User: What is the target, and where does the binder sit on it?

Reply: It is a TonB family protein from Ponticaulis sp., possibly a single domain of it. The binder, a nanobody, uses CDR2 and CDR3 to meet several strands and their neighbouring loops. All structures and binding outcomes here are predicted, not measured.

User: Here are the sequences, each numbered sequentially rather than by an antibody scheme.

Target: MRFERATGVPVRAPIVEYPHRALTRGIEGDCEVSFSIDAAGRPFGVSASCTDEIFARSSARAVEQTLFAAPVRNGVPVGQGNLVYPIQYRLED

Starting nanobody: QVQLVESGGGLVQAGGSLKVSCAASGRTISTYAMAWFRQAPGKEREFVSGIRRFGNTNYADSVKGRFTISRDNTKNTVSLQMDSLKPEDTAVYYCAAADGPFFSEDNAEDYDYWGQGTQVTVSS

Predicted structure:
């Protein structure tokens, strides 16, 4: 099997904030954030699908505010599509 | 860890239909993105179709409109209904699952678990 590039890596970990209204109501959930990155590693086309829509904006924002290391092909950074970032919202206390 | 087993492959005439299925065990597939890949003799393994945990589906251009991916949570299975089959669809079909925080849906290296494959042969 021959793959000539790695999946993009975040430069720093995405910051995911628990939505205040979900926190106070005790709501938990899961999201998948679909996105692409350009050759500079900037996310675009960001869309979240969630078990509860209350989490969608926080999840999309976490990815939107994250810079990724763009994959490199033949020494040149390139964009990458079809990326998915899963997020879990859990209350343990 | 999940174990994947494909079934339903076989020989079918061009223009016919076939359904392949992927049975999962060890873990529920509800938390996984699932995909079908295929590999014909002398060719690289290629993406066929995927279904994300929340139901979004994707298809390779070569099969769009002819193939339908589906998920059955009660049976813990993923299926691929293949209609209007062509000799070019002849391949071993593999079921795959991914649970990592980053993956490219159409990149085989991003899938963590693989079945052993099921042969689909389309005769002219």
């Amino acid at each position: 099997m021959r793959f000539e590039r790695a999946t993009g890596v975040p430069v720093r970990a995405p910051i995911v904030e628990y939505p205040h209204r979900a926190l106070t109501r005790g709501i938990e959930g899961d999201c998948e954030v679909s996105f692409s990155i350009d050759a500079a590693g900037r996310p675009f086309g960001v869309s979240a699908s969630c078990t509860d829509e209350i989490f969608a904006r926080s999840s999309a924002r976490a990815v939107e505010q994250t810079l990724f290391a763009a994959p490199v092909r033949n020494g040149v950074p390139v964009g990458q599509g079809n990326l998915v970032y899963p997020i879990q919202y859990r209350l343990e206390d | 860890q999940v174990q994947l087993v494909e079934s339903g492959g076989g020989l079918v005439q061009a223009g016919g239909s076939l359904k392949v299925s992927c049975a999962a065990s060890g873990r529920t597939i509800s938390t996984y993105a699932m995909a079908w890949f295929r590999q014909a003799p002398g060719k690289e393994r290629e993406f066929v179709s995927g279904i994300r945990r929340f139901g979004n589906t994707n298809y390779a251009d070569s099969v769009k409109g002819r193939f339908t991916i589906s998920r059955d949570n009660t049976k813990n299975t993923v299926s691929l209904q293949m209609d209007s089959l062509k000799p070019e669809d002849t391949a071993v079909y593999y079921c795959a699952a991914a649970d990592g925080p980053f993956f490219s849906e159409d990149n085989a290296e991003d899938y963590d678990y693989w079945g052993q494959g099921t042969q689909v042969t389309v005769s002219s």

Edits are to the nanobody, and each design is compared with the parent sequence, the best so far. What does Phe54Arg + Glu109Val do?

Reply: Predicted binding is reduced. In the parent, CDR2's Phe54 lies against the target's Asp30, Cys31, Glu32, Ser49 and Thr51, and CDR3's Glu109 against its Phe3. The edited nanobody has no reliable pose, and neither edit can be blamed individually.

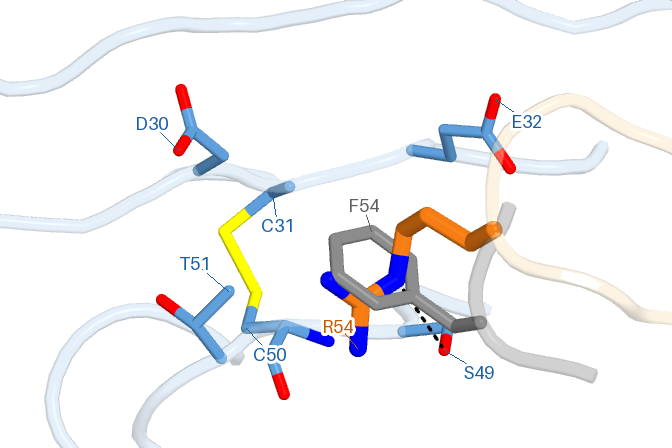
Phe54Arg beside target Asp30, Glu32 and Thr51, with the old side chain gray, the new one orange and target residues blue. The close-ups each come from a single predicted structure, whose polar contacts are dashed; the discussion ignores those that don't recur across predictions.

User: And Arg53Tyr + Asn107Gly?

Reply: This design underperforms in silico. Arg53 forms a salt bridge with the target's Asp30, which tyrosine cannot, while Asn107 only grazes target Thr7. With both changed and no dependable pose, the cause stays open.

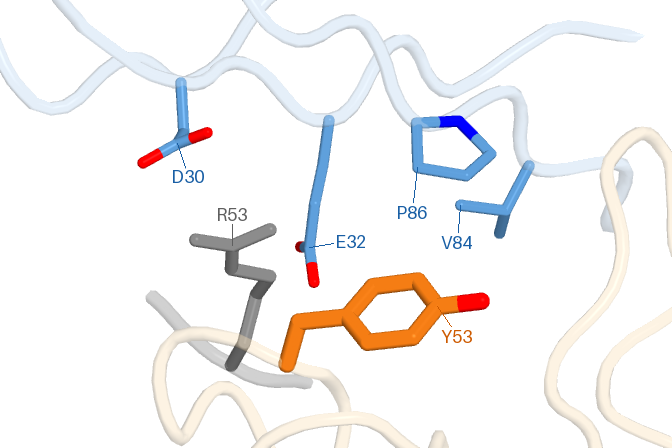
Arg53Tyr with target Asp30, Glu32 and Pro86.

User: What about Phe54Leu?

Reply: Predicted binding is improved, so this becomes the parent sequence. Leucine keeps the packing on target Asp30, Cys31 and Glu32 but gives up Ser49 and Thr51. Arg53 gains a backbone hydrogen bond to Glu32, and Phe102 reaches target Leu83, while Ala108 and Glu109 leave target Phe3. The smaller side chain may let CDR2 settle against the strand.

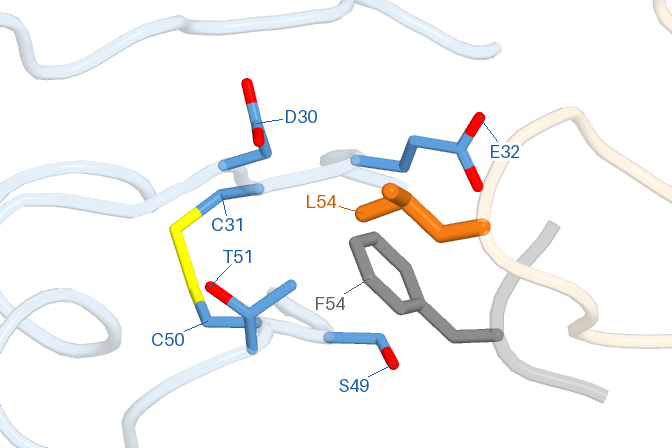
Phe54Leu with target Asp30, Cys31 and Glu32.

User: How does Phe102Leu + Ser104Asn + Asn107Arg fare?

Reply: It underperforms in silico. Leu102 retains the target's Thr7, Phe35, Phe68 and Tyr85 but loses Gly8, Pro10, Leu83 and Val84. Asn104 keeps serine's hydrogen bond to the target's Gly81 backbone and adds packing on Asn82. Arg107 trades a hydrogen bond with Thr7 for packing on Ala6, close to the target's Arg73. Repulsion between those arginines may contribute, though no edit is isolated.

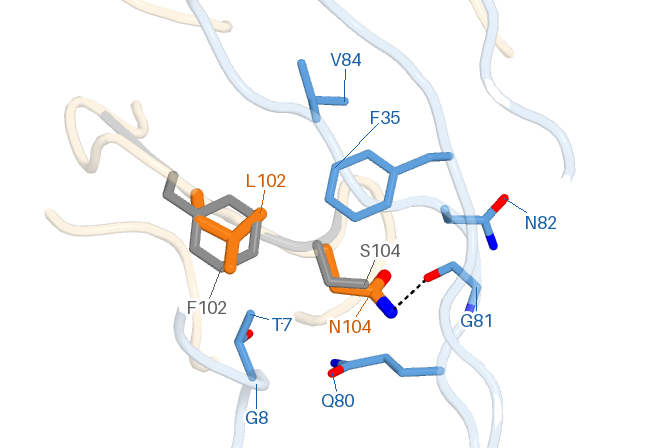
Phe102Leu and Ser104Asn with target Phe35, Gly81 and Asn82.

User: What happens with Asp106Pro?

Reply: Predicted binding is sharply reduced, and the complex cannot be modelled with confidence. Asp106 packs against and hydrogen-bonds to the target's Asn82. Proline removes the charge and polar side chain, and may also constrain CDR3 awkwardly.

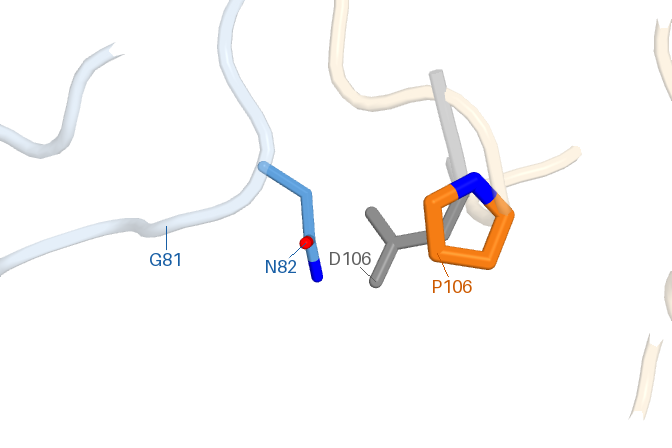
Asp106Pro with target Gly81 and Asn82.

User: And Arg52Ser?

Reply: It underperforms badly in silico. Arg52 in CDR2 lies across the target's Glu32 and Val84 and hydrogen-bonds to Ser34. Serine is probably too short to span them, and no convincing pose emerges.

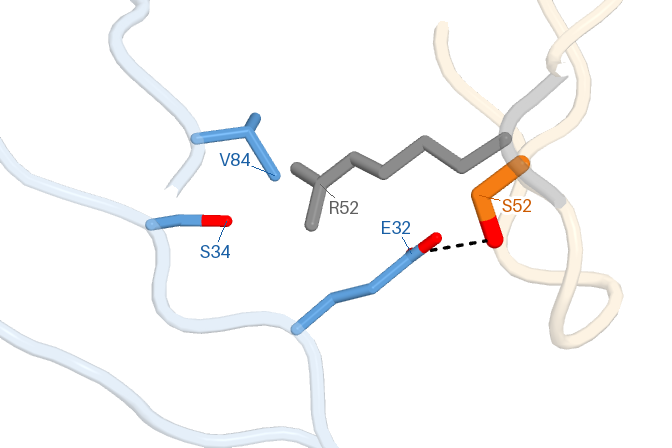
Arg52Ser with target Glu32, Ser34 and Val84.

User: What about Arg52Ser + Phe102Leu + Glu105Arg?

Reply: This design outperforms in silico, and all three edits enter the parent sequence. Ser52 hydrogen-bonds to target Glu32. Arg105 keeps glutamate's backbone bond to target Asn82 and picks up Ser34 and Val84, previously served by Arg52. Leu102 covers less than phenylalanine but holds target Thr7, Phe35, Phe68 and Tyr85. CDR3 seems to supply the arginine that CDR2 gives up, which could explain why serine now works.

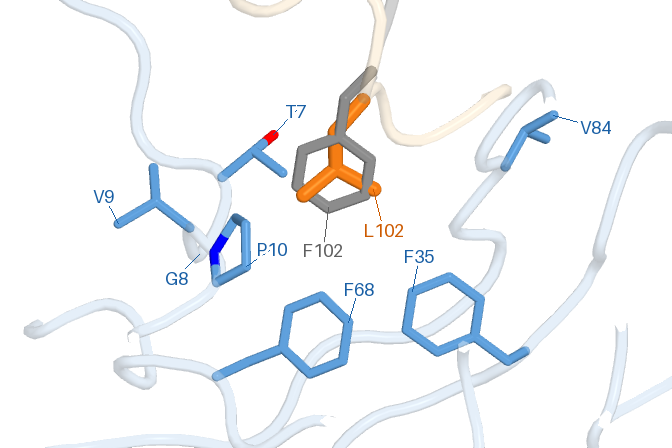
Phe102Leu with target Thr7, Phe35 and Phe68.

User: What does Phe103Tyr do?

Reply: Predicted binding is greatly reduced. Tyrosine keeps the backbone hydrogen bond to target Val84, but its packing moves from Val84 to Arg5 and Pro86. Although Arg105 gains a salt bridge with target Glu32, Leu102 loses Phe35, Phe68 and Tyr85. Leaving that aromatic patch is a plausible cost in this parent.

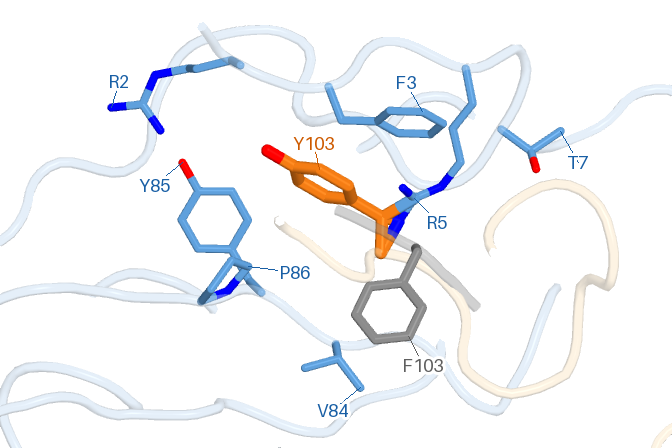
Phe103Tyr with target Arg5, Val84 and Pro86.

User: And Ser104Asn by itself?

Reply: It falls far short of the parent in silico. Ser104 hydrogen-bonds to the target's Gly81 backbone, and the asparagine design has no trustworthy pose. Asparagine makes that same bond in an earlier design, so the contacts do not explain this.

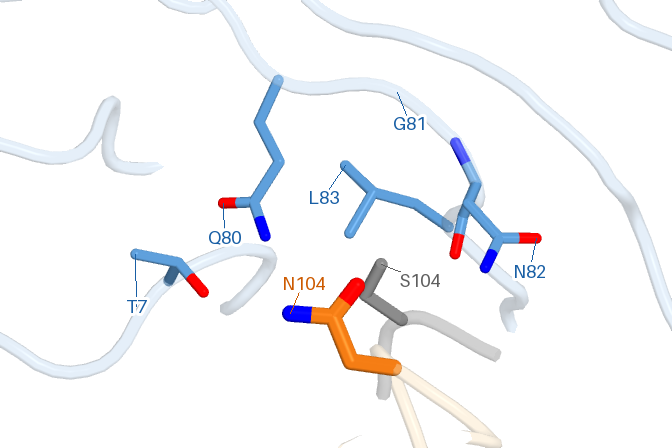
Ser104Asn with target Gln80, Gly81 and Asn82.

User: How about Asp106Tyr?

Reply: Here predicted binding is strongly reduced. Tyrosine still rests on target Asn82 but lacks aspartate's charge and its hydrogen bond. Ser104 also loses its bond to target Gly81, suggesting that the ring disturbs the loop.

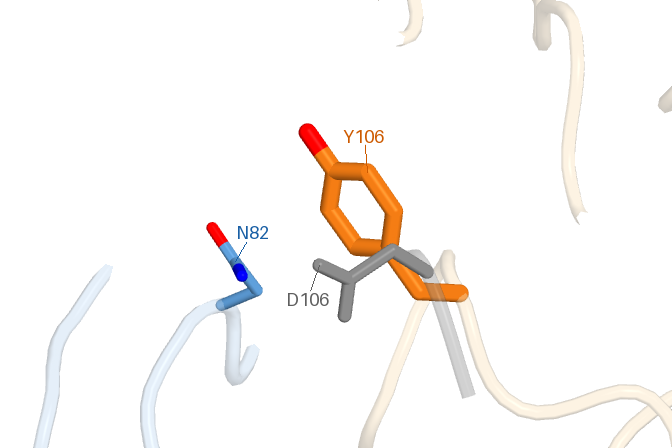
Asp106Tyr with target Asn82.

User: And Ser52Lys?

Reply: This underperforms by a wide margin in silico. Serine hydrogen-bonds to target Glu32, and although lysine could pair with an acid, no reliable pose results. With Arg105 now in the area, another long positive side chain may be crowded or repelled.

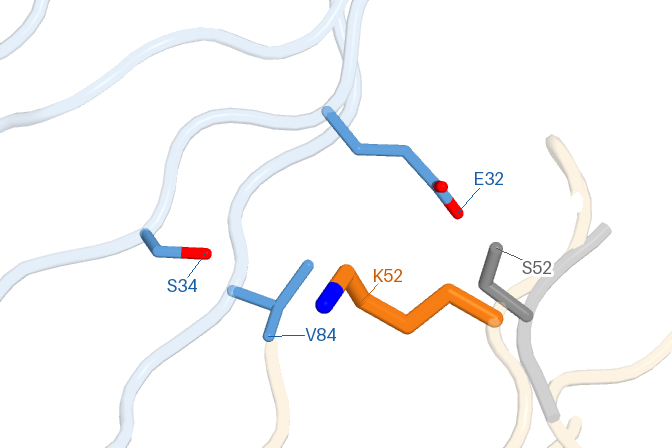
Ser52Lys with target Glu32, Ser34 and Val84.

User: What comes of Phe103Leu?

Reply: Predicted binding is much reduced. Phe103 packs on target Val84 and pairs with its backbone, while the leucine design cannot be placed confidently. A flat ring may support that pairing better than a branched side chain.

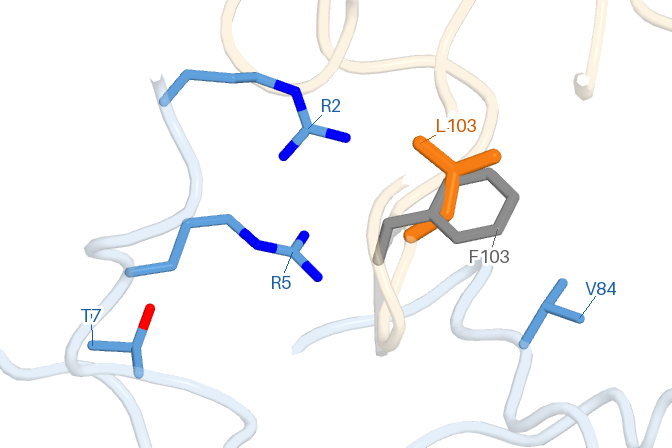
Phe103Leu with target Arg5, Thr7 and Val84.

User: And Asp106Gln?

Reply: It underperforms heavily in silico. Glutamine only brushes target Asn82, losing aspartate's packing and hydrogen bond, though Leu102 gains contact with target Gly8. Polarity alone seems insufficient here, and the negative charge may matter.

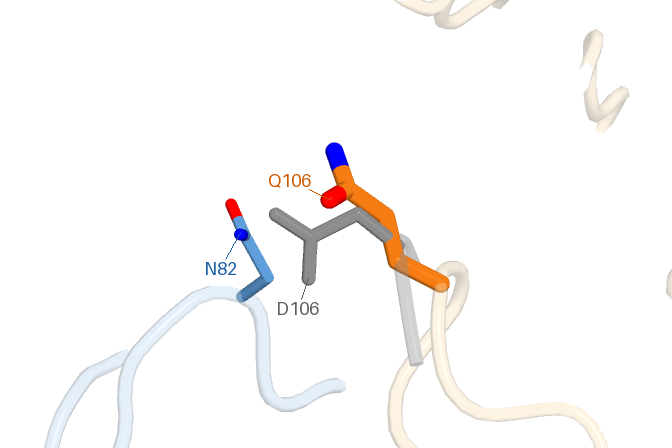
Asp106Gln with target Asn82.

User: What about Pro101Leu?

Reply: Predicted binding is essentially unchanged, and the parent stays. Both residues merely skim the target's Val84, Tyr85 and Pro86, so the extra hydrophobic surface apparently finds little to bury.

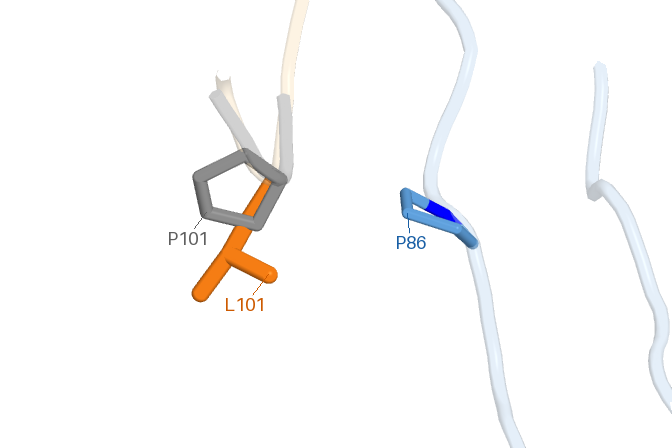
Pro101Leu with target Pro86.

User: How does Gly100Ala + Ser104Phe do?

Reply: Predicted binding is severely reduced, with no dependable pose. Gly100 hardly meets target Arg5 but may give CDR3 useful flexibility, and phenylalanine cannot reproduce serine's side-chain hydrogen bonding near target Gly81. Either edit could be responsible.

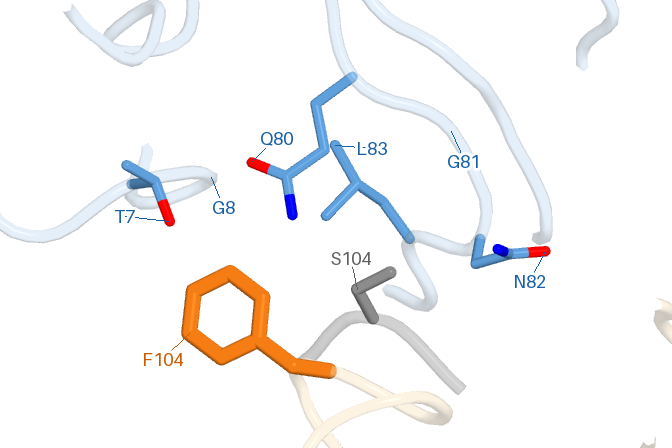
Ser104Phe with target Gln80, Gly81 and Asn82.

User: And Pro101Arg + Ser104Asn?

Reply: The pair outperforms in silico and joins the parent sequence. Asn104 preserves the bond to target Gly81 and adds packing on Asn82, to which Arg105 gains a hydrogen bond. Arg101, like proline, makes only glancing contact with target Val84 and Pro86. Since Ser104Asn alone does poorly, replacing proline may help the loop accommodate it, but Pro101Arg is never seen alone.

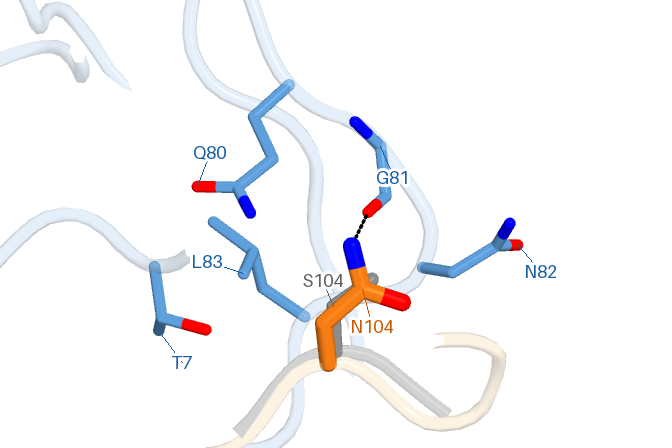
Ser104Asn with target Gly81, Asn82 and Leu83.

User: What does Arg53Ala do?

Reply: It leaves predicted binding about unchanged, so Arg53 stays. Arginine makes salt bridges with target Asp30 and Glu32 and a backbone bond to Glu32, whereas alanine scarcely reaches Glu32. The contacts suggest a loss that does not appear, perhaps because exposed salt bridges contribute little.

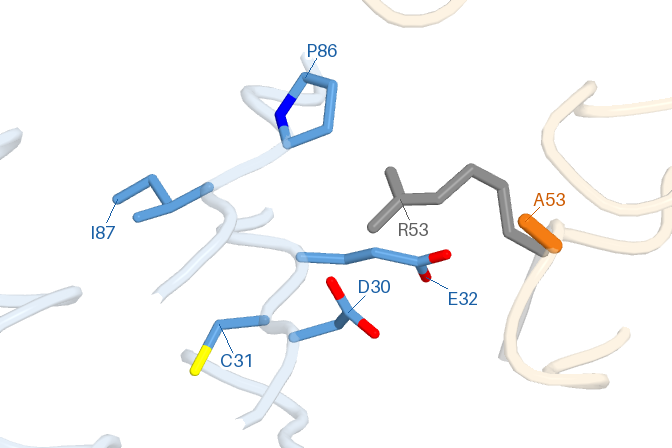
Arg53Ala with target Asp30, Cys31 and Glu32.

User: What about Phe103Tyr on this parent?

Reply: Predicted binding is improved, and the edit is kept. This time tyrosine retains both the packing and the backbone bond that phenylalanine has with target Val84. The parent now carries Arg101 and Asn104, which may hold the ring differently, but the contacts show no clear source of the gain.

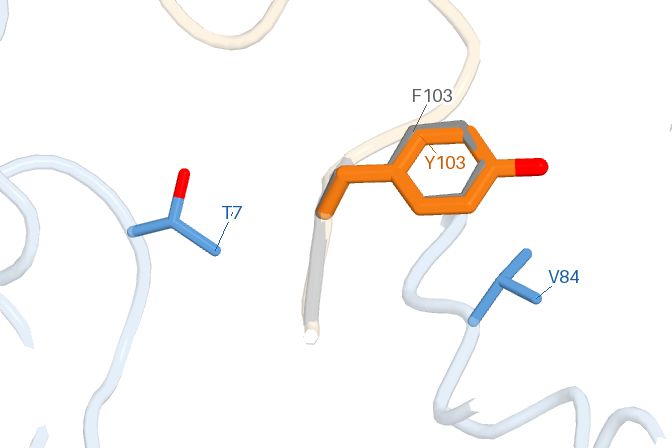
Phe103Tyr with target Thr7 and Val84.

User: And Asp106Glu?

Reply: It outperforms in silico and is carried forward. Glutamate packs on target Asn82 without aspartate's hydrogen bond, so that bond is evidently dispensable here. Unlike proline, tyrosine and glutamine, it preserves the negative charge, which may be what counts, although those edits are made on earlier parents.

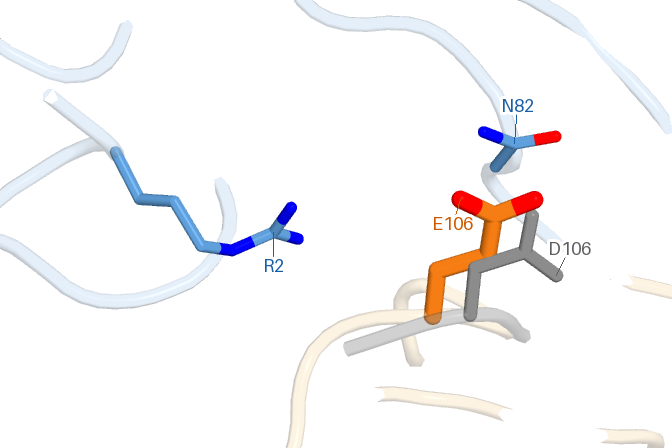
Asp106Glu with target Arg2 and Asn82.

User: Which design is best overall?

Reply: The one carrying Arg52Ser + Phe54Leu + Pro101Arg + Phe102Leu + Phe103Tyr + Ser104Asn + Glu105Arg + Asp106Glu. It far outperforms the starting nanobody in silico, with a confidently modelled interface.

Its sequence is: QVQLVESGGGLVQAGGSLKVSCAASGRTISTYAMAWFRQAPGKEREFVSGISRLGNTNYADSVKGRFTISRDNTKNTVSLQMDSLKPEDTAVYYCAAADGRLYNRENAEDYDYWGQGTQVTVSS

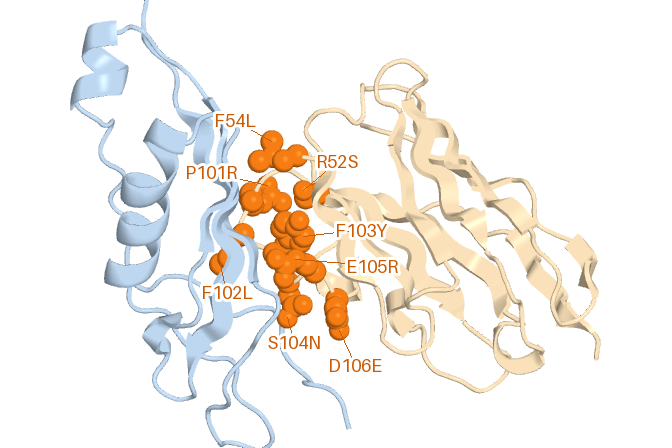
The whole final complex, with the target pale blue, the nanobody pale orange and side chains that differ from the start as orange spheres.

User: So what does this target want from a binder?

Reply: The predictions favor a CDR3 that runs along the target from Gly81 to Tyr85, with backbone bonds from binder position 103 to Val84 and from 105 to Asn82. They favor a hydrophobic residue at 102 against the target's Phe35, Phe68 and Tyr85, an aromatic ring at 103, a small polar residue at 104 for the Gly81 backbone, and an acid at 106 beside Asn82. An arginine should reach the target's Ser34 and Val84, in the best design from 105.

In CDR2, they favor leucine at 54 on the target's Asp30 to Glu32, and serine at 52 bonding to Glu32, provided the accompanying CDR3 edits are present. Arg53 pairs with the target's acids, though alanine does about as well.

The predictions disfavor leucine at 103, the neutral replacements tried at 106, lysine at 52 alongside Arg105, and removing Arg52 with nothing in its place. Asn104 and Tyr103 are favored only with the right neighbours, so edits in this loop are best judged together.